# Reshaping a minibinder against an aldoketomutase

The surface covered by this binder belongs to an aldoketomutase from Alphaproteobacteria, and consists of β-strands with exposed hydrophobic side chains, bordered by more polar loops. The binder was a 63-residue miniprotein that laid two helices across it.

Target sequence: MADKDAAKGVRPSVYGFGIGVSDLKRSNAFYTELLGMKRVMDFSLSHMDEIVLLYPDGGSSLVLMHWTDGSTRDYANNPVKIVVRLEDPKAVADKIRAAGYRIIREPEPAPEVGGFIVGFAKDPDGYLVELLDAKQS

Starting binder: GLTPRQIAIIENFLGVYAMFRVHTAEQLKLARGDRNSPAYKRVEAMERNMKRYKDDVLAALRQ

Folding the sequences together gives this model.
């Protein structure tokens, strides 16, 4: 059997997303210290530096990307939504607010999704972050 | 069989490993066989970091 037959059981999936950030240290702190992600890998490339973040027990990775080649990048307010499931979204929102970042919606029941807890915040570059409660079945 | 938690840990690792392979292949092309090049040194750093992450994954699977 050729090596290509070994891939027959593989299902498509989203391993992760890359987002461009204006300051790697600041964005890393946001996602690790406030949102509880783990920094698991760094890539230092010719044209950019990357930090790979994820929750250890599952989910896709979030890759923070910062260009280092002198090129101009527009990092601000891009139309991207990052959705995370958290053990305590209210506590995370409090941390985000205390750090000086915007809370768009306090985590609270949302009728449009059957009463599940939904909150929204902005990350350091203005990316929308949706805060869901992991305890919801 | 594997628990859902163990599967997630392994799937996370495989995703990061795929990124690692692409990045190291690109940097090795840039290095053009020069072990003193910045590109080759980036590969060596990525290899060390990937080993550390692999060790972390193995430790987590023993719990």

All structures and outcomes here were computed rather than measured, with each change judged by the interface predicted for it.

At the outset, the binder's first helix placed Val16 on target Met41, and Met19, Phe20 and His23 around target Phe43, while its Arg5 formed a salt bridge with target Asp57. The second helix ran along target residues 40 to 46. Each mutant carried one or more swaps in the template, meaning the best binder up to that point.

## 1. Asn49→Ser

Asn49→Ser, in the second helix, was predicted to improve binding. Both side chains rested against target Met41, but serine added a hydrogen bond to the backbone of target Asp42. Its short reach probably suited the gap between helix and strand. Although binder Asn12 and Met19 each gave up some contact, this mutant became the template.

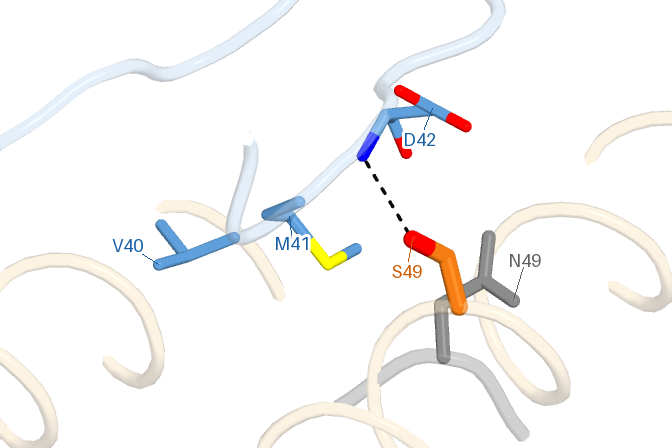
Asn49→Ser, with the old side chain in gray, the new one in orange, and target Val40, Met41 and Asp42 in blue. Only one of the repeated predictions is pictured each time, with dashes for its possible hydrogen bonds; the text goes by what most predictions agree on, which may be fewer bonds.

## 2. Gly15→Ala/Met46→Gln/Arg52→Lys

With Gly15→Ala/Met46→Gln/Arg52→Lys, predicted binding was far weaker. Alanine leaned on target Tyr15 where glycine had made a backbone hydrogen bond, glutamine stayed against target Phe43, and lysine lost arginine's marginal contact with target Asp42. Binder Ser49 also lost its hydrogen bond. A polar amide may be a poor substitute for methionine beside an aromatic ring, but no single swap could be blamed.

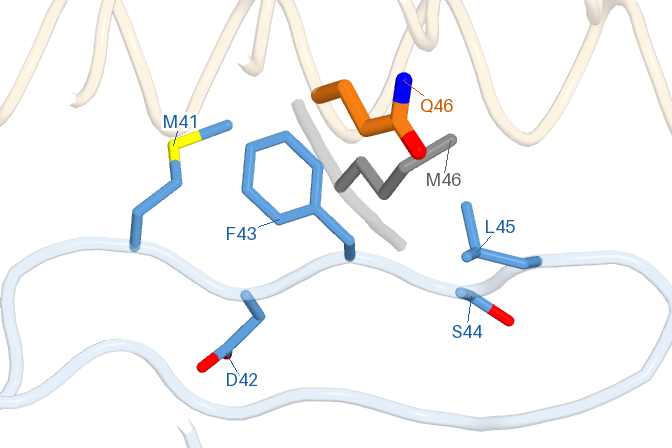
Met46→Gln beside target residues Met41 to Leu45.

## 3. Leu14→Arg

Leu14→Arg was predicted to be tolerated, without benefit. Neither side chain at this first-helix position held a lasting contact with the target, which probably explains why adding a charge mattered so little.

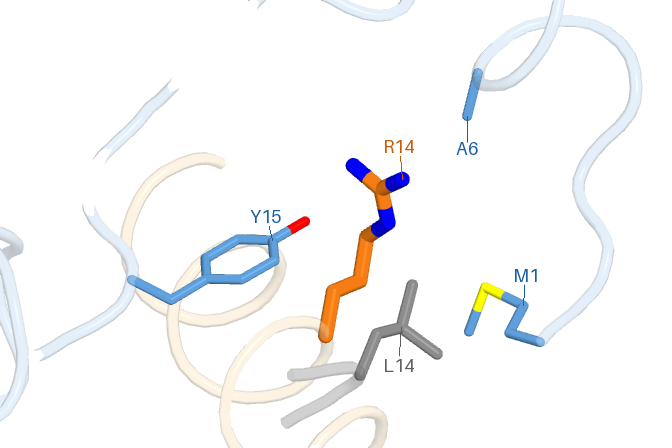
Leu14→Arg with target Met1, Ala6 and Tyr15.

## 4. Leu14→Gln

Leu14→Gln left predicted binding about the same, and glutamine likewise found no partner. Binder Ala8 and Asn12 picked up contacts along target residues 55 to 57, to no apparent advantage, so leucine stayed.

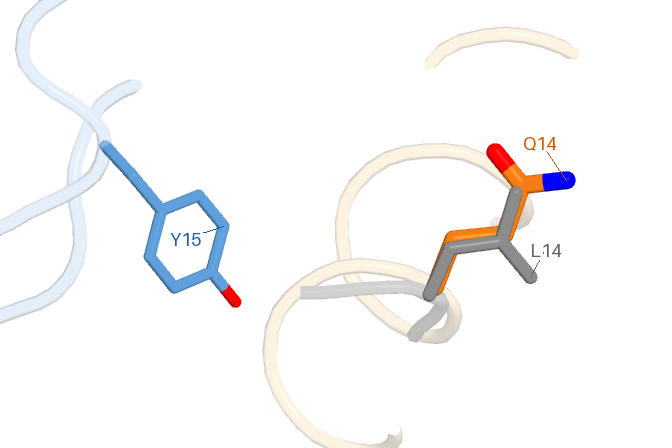
Leu14→Gln with target Tyr15.

## 5. Ser49→Arg

Ser49→Arg was predicted to impair binding. Arginine still touched target Met41, and it traded serine's hydrogen bond to the target Asp42 backbone for a salt bridge with that residue and a bond to the target Val40 backbone. Farther off, binder Gln27 lost its hydrogen bond to target Ser46. The new contacts looked attractive, but a long side chain may have kept the helix from seating as well.

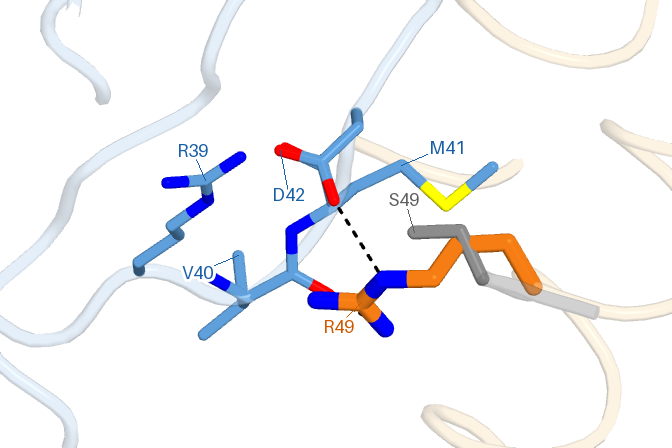
Ser49→Arg beside target Arg39, Val40, Met41 and Asp42.

## 6. Phe20→Tyr/Ser49→Glu/Asp56→Ser

After Phe20→Tyr/Ser49→Glu/Asp56→Ser, the modelled interaction got weaker. Tyrosine kept the contact with target Phe43, and binder position 56 lost only a glancing touch on target Lys38. Glutamate remained against target Met41 but lacked serine's bond to the target Asp42 backbone. Placing one carboxylate near another could have added repulsion, although the companion swaps may have contributed too.

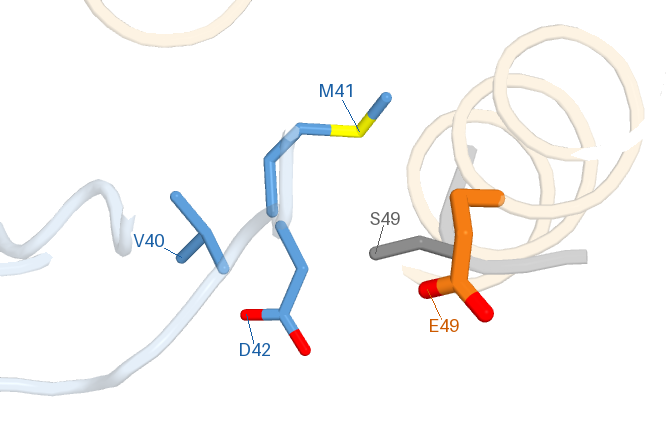
Ser49→Glu beside target Val40, Met41 and Asp42.

## 7. Arg21→Gln

Arg21→Gln made no appreciable difference to predicted binding and was not kept. This first-helix position lay clear of the target with either residue, so its charge appeared dispensable for the interface.

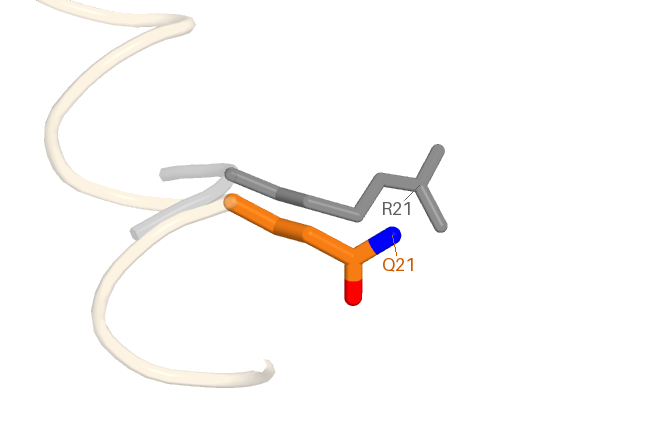
Arg21→Gln, with no target residue near enough to draw.

## 8. Arg42→Trp

Arg42→Trp was predicted to be severely damaging. From the second helix, arginine had lain along target Ser44, Leu45 and Ser46 and hydrogen-bonded to the last. Tryptophan instead covered target Phe43 to Leu45 and bonded to the Ser44 backbone, while binder Gln27 and Ser49 both lost their hydrogen bonds. The rigid indole probably could not follow this loop as a flexible arginine did, and so disturbed the fit more widely.

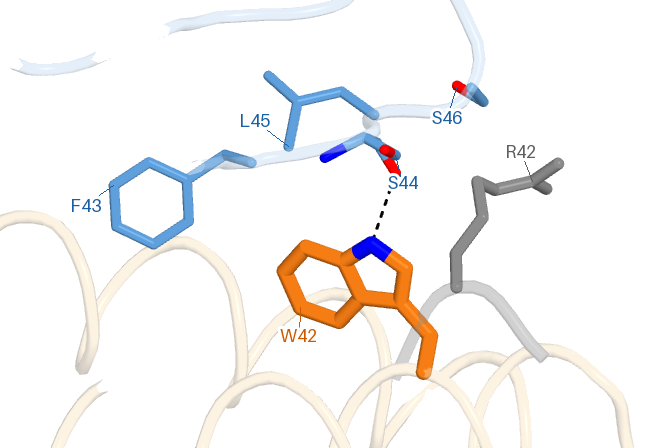
Arg42→Trp beside target Phe43, Ser44, Leu45 and Ser46.

## 9. Asn12→Trp/Met46→Leu/Ser49→Asn

Asn12→Trp/Met46→Leu/Ser49→Asn made predicted binding far weaker. In the template, these binder positions had touched target Leu54, Phe43 and Met41, respectively. The mutant could not be placed reliably on the target, leaving no new contacts to interpret. It undid the favorable serine at 49, and tryptophan may have been too bulky at 12, but the effects could not be separated.

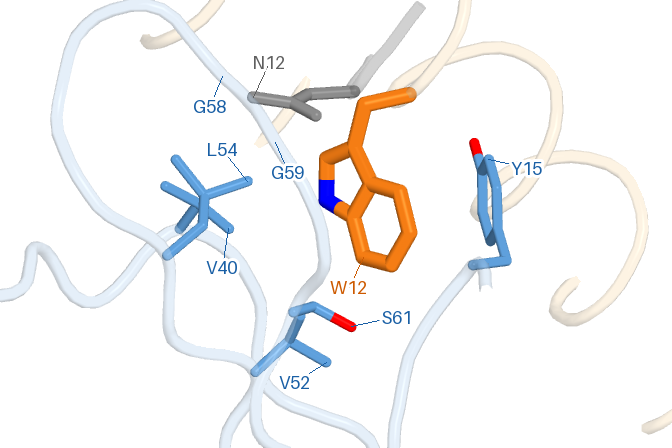
Asn12→Trp with target residues including Tyr15, Leu54, Gly58 and Gly59.

## 10. Arg5→Gln

Arg5→Gln was predicted to be neutral. Near the start of the first helix, glutamine replaced the salt bridge to target Asp57 with a hydrogen bond. An uncharged polar partner apparently served about as well there, and the template kept its arginine.

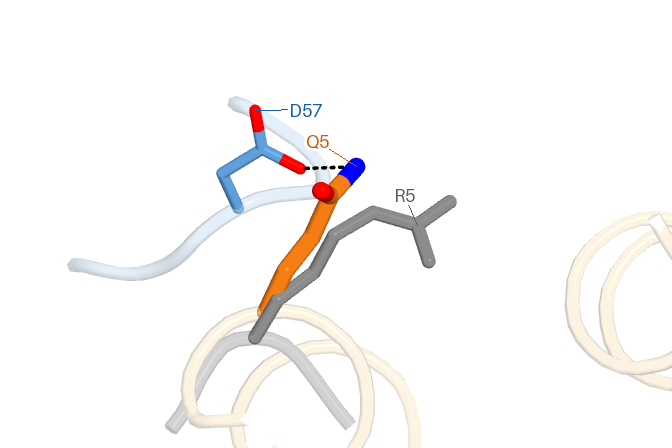
Arg5→Gln beside target Asp57.

## 11. Leu30→His

With Leu30→His, the modelled interaction was essentially unchanged. Leucine had only grazed target Ser46 from the first helix, and histidine made no persistent contact. Binder Gln27 lost its bond to that serine without evident cost, suggesting that this bond alone counted for little.

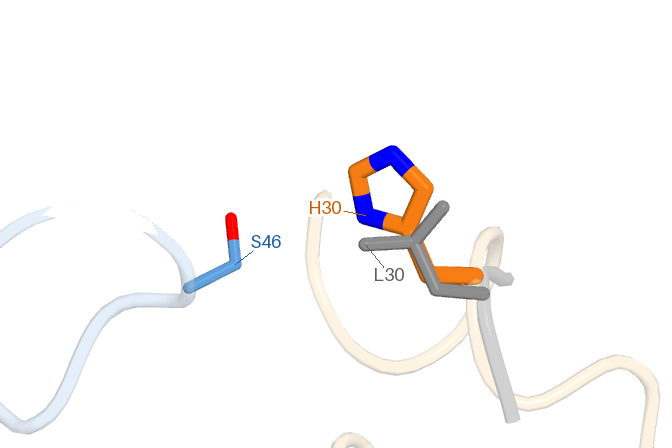
Leu30→His with target Ser46.

## 12. Val16→Ile/Gln27→Glu/Ala45→Lys

Val16→Ile/Gln27→Glu/Ala45→Lys was predicted to be advantageous. Isoleucine kept valine's contacts with target Met41 and Phe43 and also reached target Val52. Glutamate hydrogen-bonded to the backbone of target Ser46, the residue glutamine had engaged, and lysine brushed target Ser44, which binder Met46 now touched as well. Fuller packing of the hydrophobic patch was a plausible cause, though none of the swaps was tested alone. All three passed into the template.

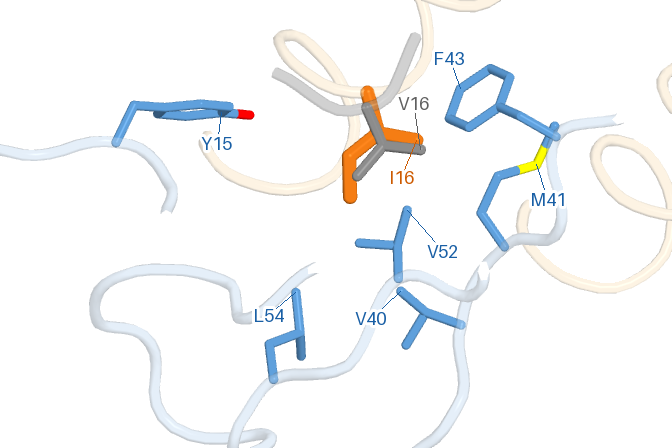
Val16→Ile among target Tyr15, Val40, Met41, Phe43, Val52 and Leu54.

## 13. Asp56→Thr

Asp56→Thr left predicted binding level with that of the new template. The faint contact from this second-helix position to target Lys38 disappeared, as did a salt bridge between binder Arg52 and target Asp42. Neither seemed to carry much weight, and the swap was not retained.

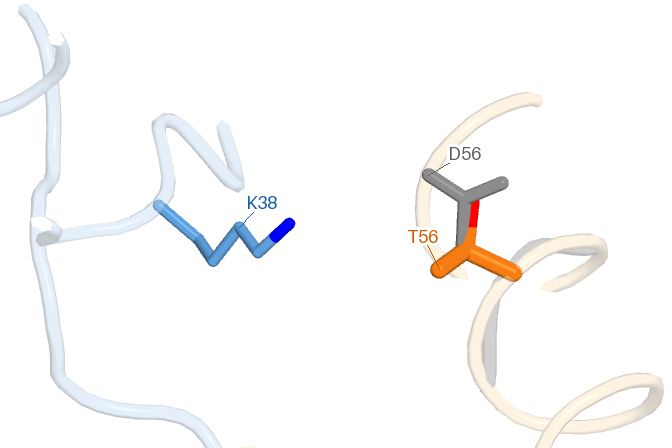
Asp56→Thr with target Lys38.

## 14. His23→Tyr

With His23→Tyr, the modelled interaction got stronger. Both rings sat against target Phe43 and Leu45, so the contacts alone did not explain the gain. Histidine's hydrogen bond to target Glu50, seen in the starting design, was already absent from the template, and the larger ring may simply have covered the two hydrophobic residues better. This mutant became the template.

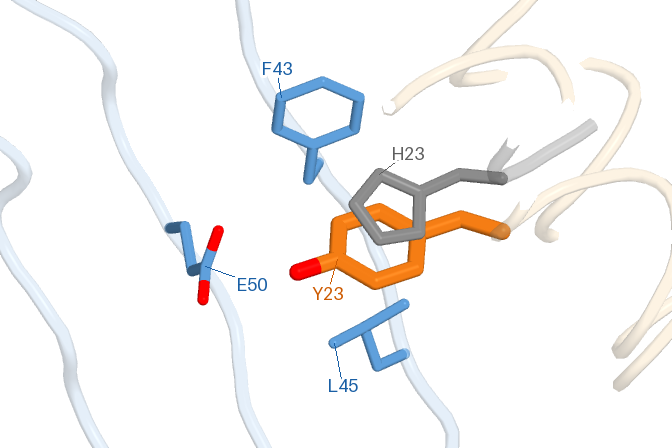
His23→Tyr beside target Phe43, Leu45 and Glu50.

## 15. Ile7→Arg

Ile7→Arg was predicted to be tolerated but brought no gain. Neither residue engaged the target from this early part of the first helix. A backbone hydrogen bond appeared between binder Ile16 and target Tyr15, with no evident effect.

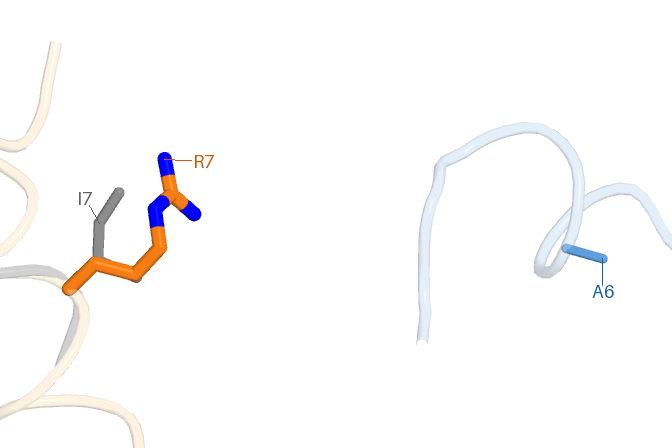
Ile7→Arg with target Ala6.

## 16. Glu11→Phe

After Glu11→Phe, predicted binding stayed about where it was. The binder backbone at this position still hydrogen-bonded to target Tyr15, and the new ring also lay against that tyrosine. Extra packing at the rim apparently added little, and glutamate remained in the template.

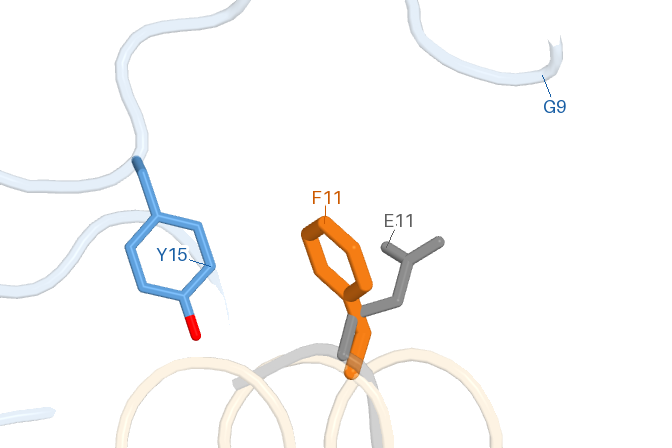
Glu11→Phe with target Gly9 and Tyr15.

## 17. Leu2→Tyr/Asn12→Asp/Glu27→Pro

Leu2→Tyr/Asn12→Asp/Glu27→Pro was predicted to impair binding. Binder position 2, in a loop, stayed out of contact, and aspartate preserved asparagine's interactions with target Tyr15, Leu54 and Gly59. Proline lost the hydrogen bond to the target Ser46 backbone and, lacking an amide hydrogen, may also have distorted the first helix. The new charge beside target Leu54 was another possible cause.

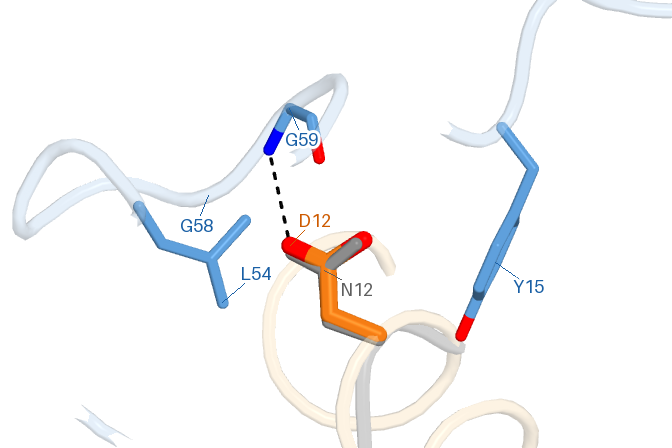
Asn12→Asp beside target Tyr15, Leu54, Gly58 and Gly59.

## 18. Glu11→Thr

Glu11→Thr had no clear effect on predicted binding and was not adopted. The hydrogen bond to target Tyr15 persisted. It came from the binder's backbone, which probably explains why glutamate, phenylalanine and threonine all fared alike.

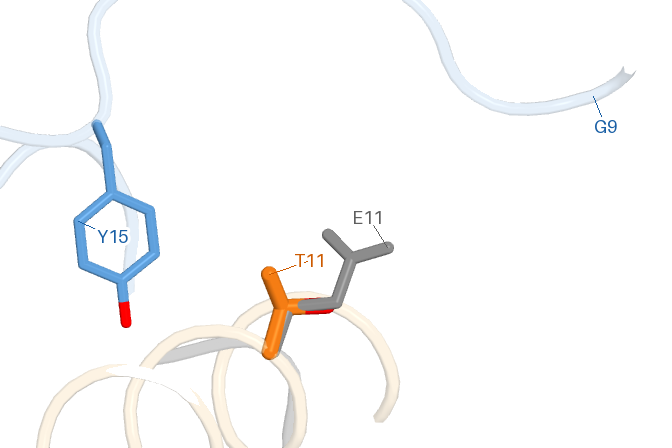
Glu11→Thr with target Gly9 and Tyr15.

## The final design and what the target wants

The best design was mutant 14, which carried Val16→Ile/His23→Tyr/Gln27→Glu/Ala45→Lys/Asn49→Ser relative to the start. Its predicted binding was far stronger than the starting binder's, and its interface was modelled with confidence.

Final binder: GLTPRQIAIIENFLGIYAMFRVYTAEELKLARGDRNSPAYKRVEKMERSMKRYKDDVLAALRQ

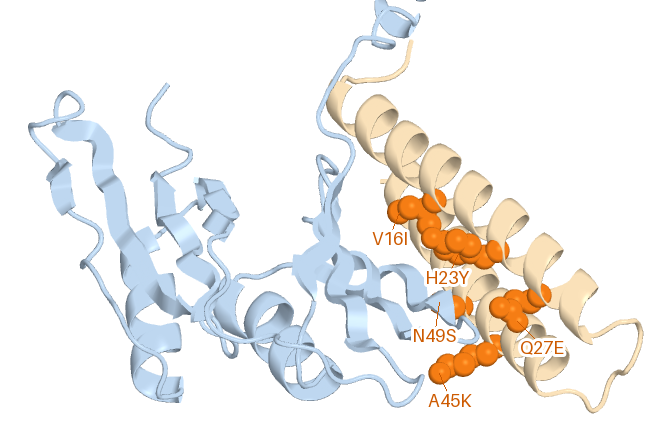
The final complex, with the target in pale blue, the binder in pale orange, and side chains that differ from the start as orange spheres.

The predictions favored a hydrophobic face over target Val40, Met41, Phe43, Leu45 and Val52. The binder supplied it with Ile16, Met19, Phe20 and Tyr23 from the first helix, and Met46, Met50 and Tyr53 from the second. Within that face, only the advantage of tyrosine over histidine at 23 was isolated; isoleucine at 16 arrived as part of a favorable group.

Around this core, the predictions favored polar residues of the right size and flexibility: a small serine at binder position 49 to bond with the target Asp42 backbone, and arginine at 42 to follow target Ser44 to Ser46. At the edges, binder Glu27 bonded to target Ser46, Asn12 met target Leu54 and Gly59, and the first helix's backbone engaged target Tyr15. Either arginine or glutamine at binder position 5 suited target Asp57, while binder positions 7, 11, 14, 21, 30 and 56 accepted the single swaps tried.

The clearest things to avoid in the binder, by these predictions, were tryptophan at 42 and arginine at 49, even though each formed new contacts. Glutamate at 49, glutamine at 46, tryptophan or aspartate at 12 and proline at 27 were also suspect, but were seen only in combination with other swaps.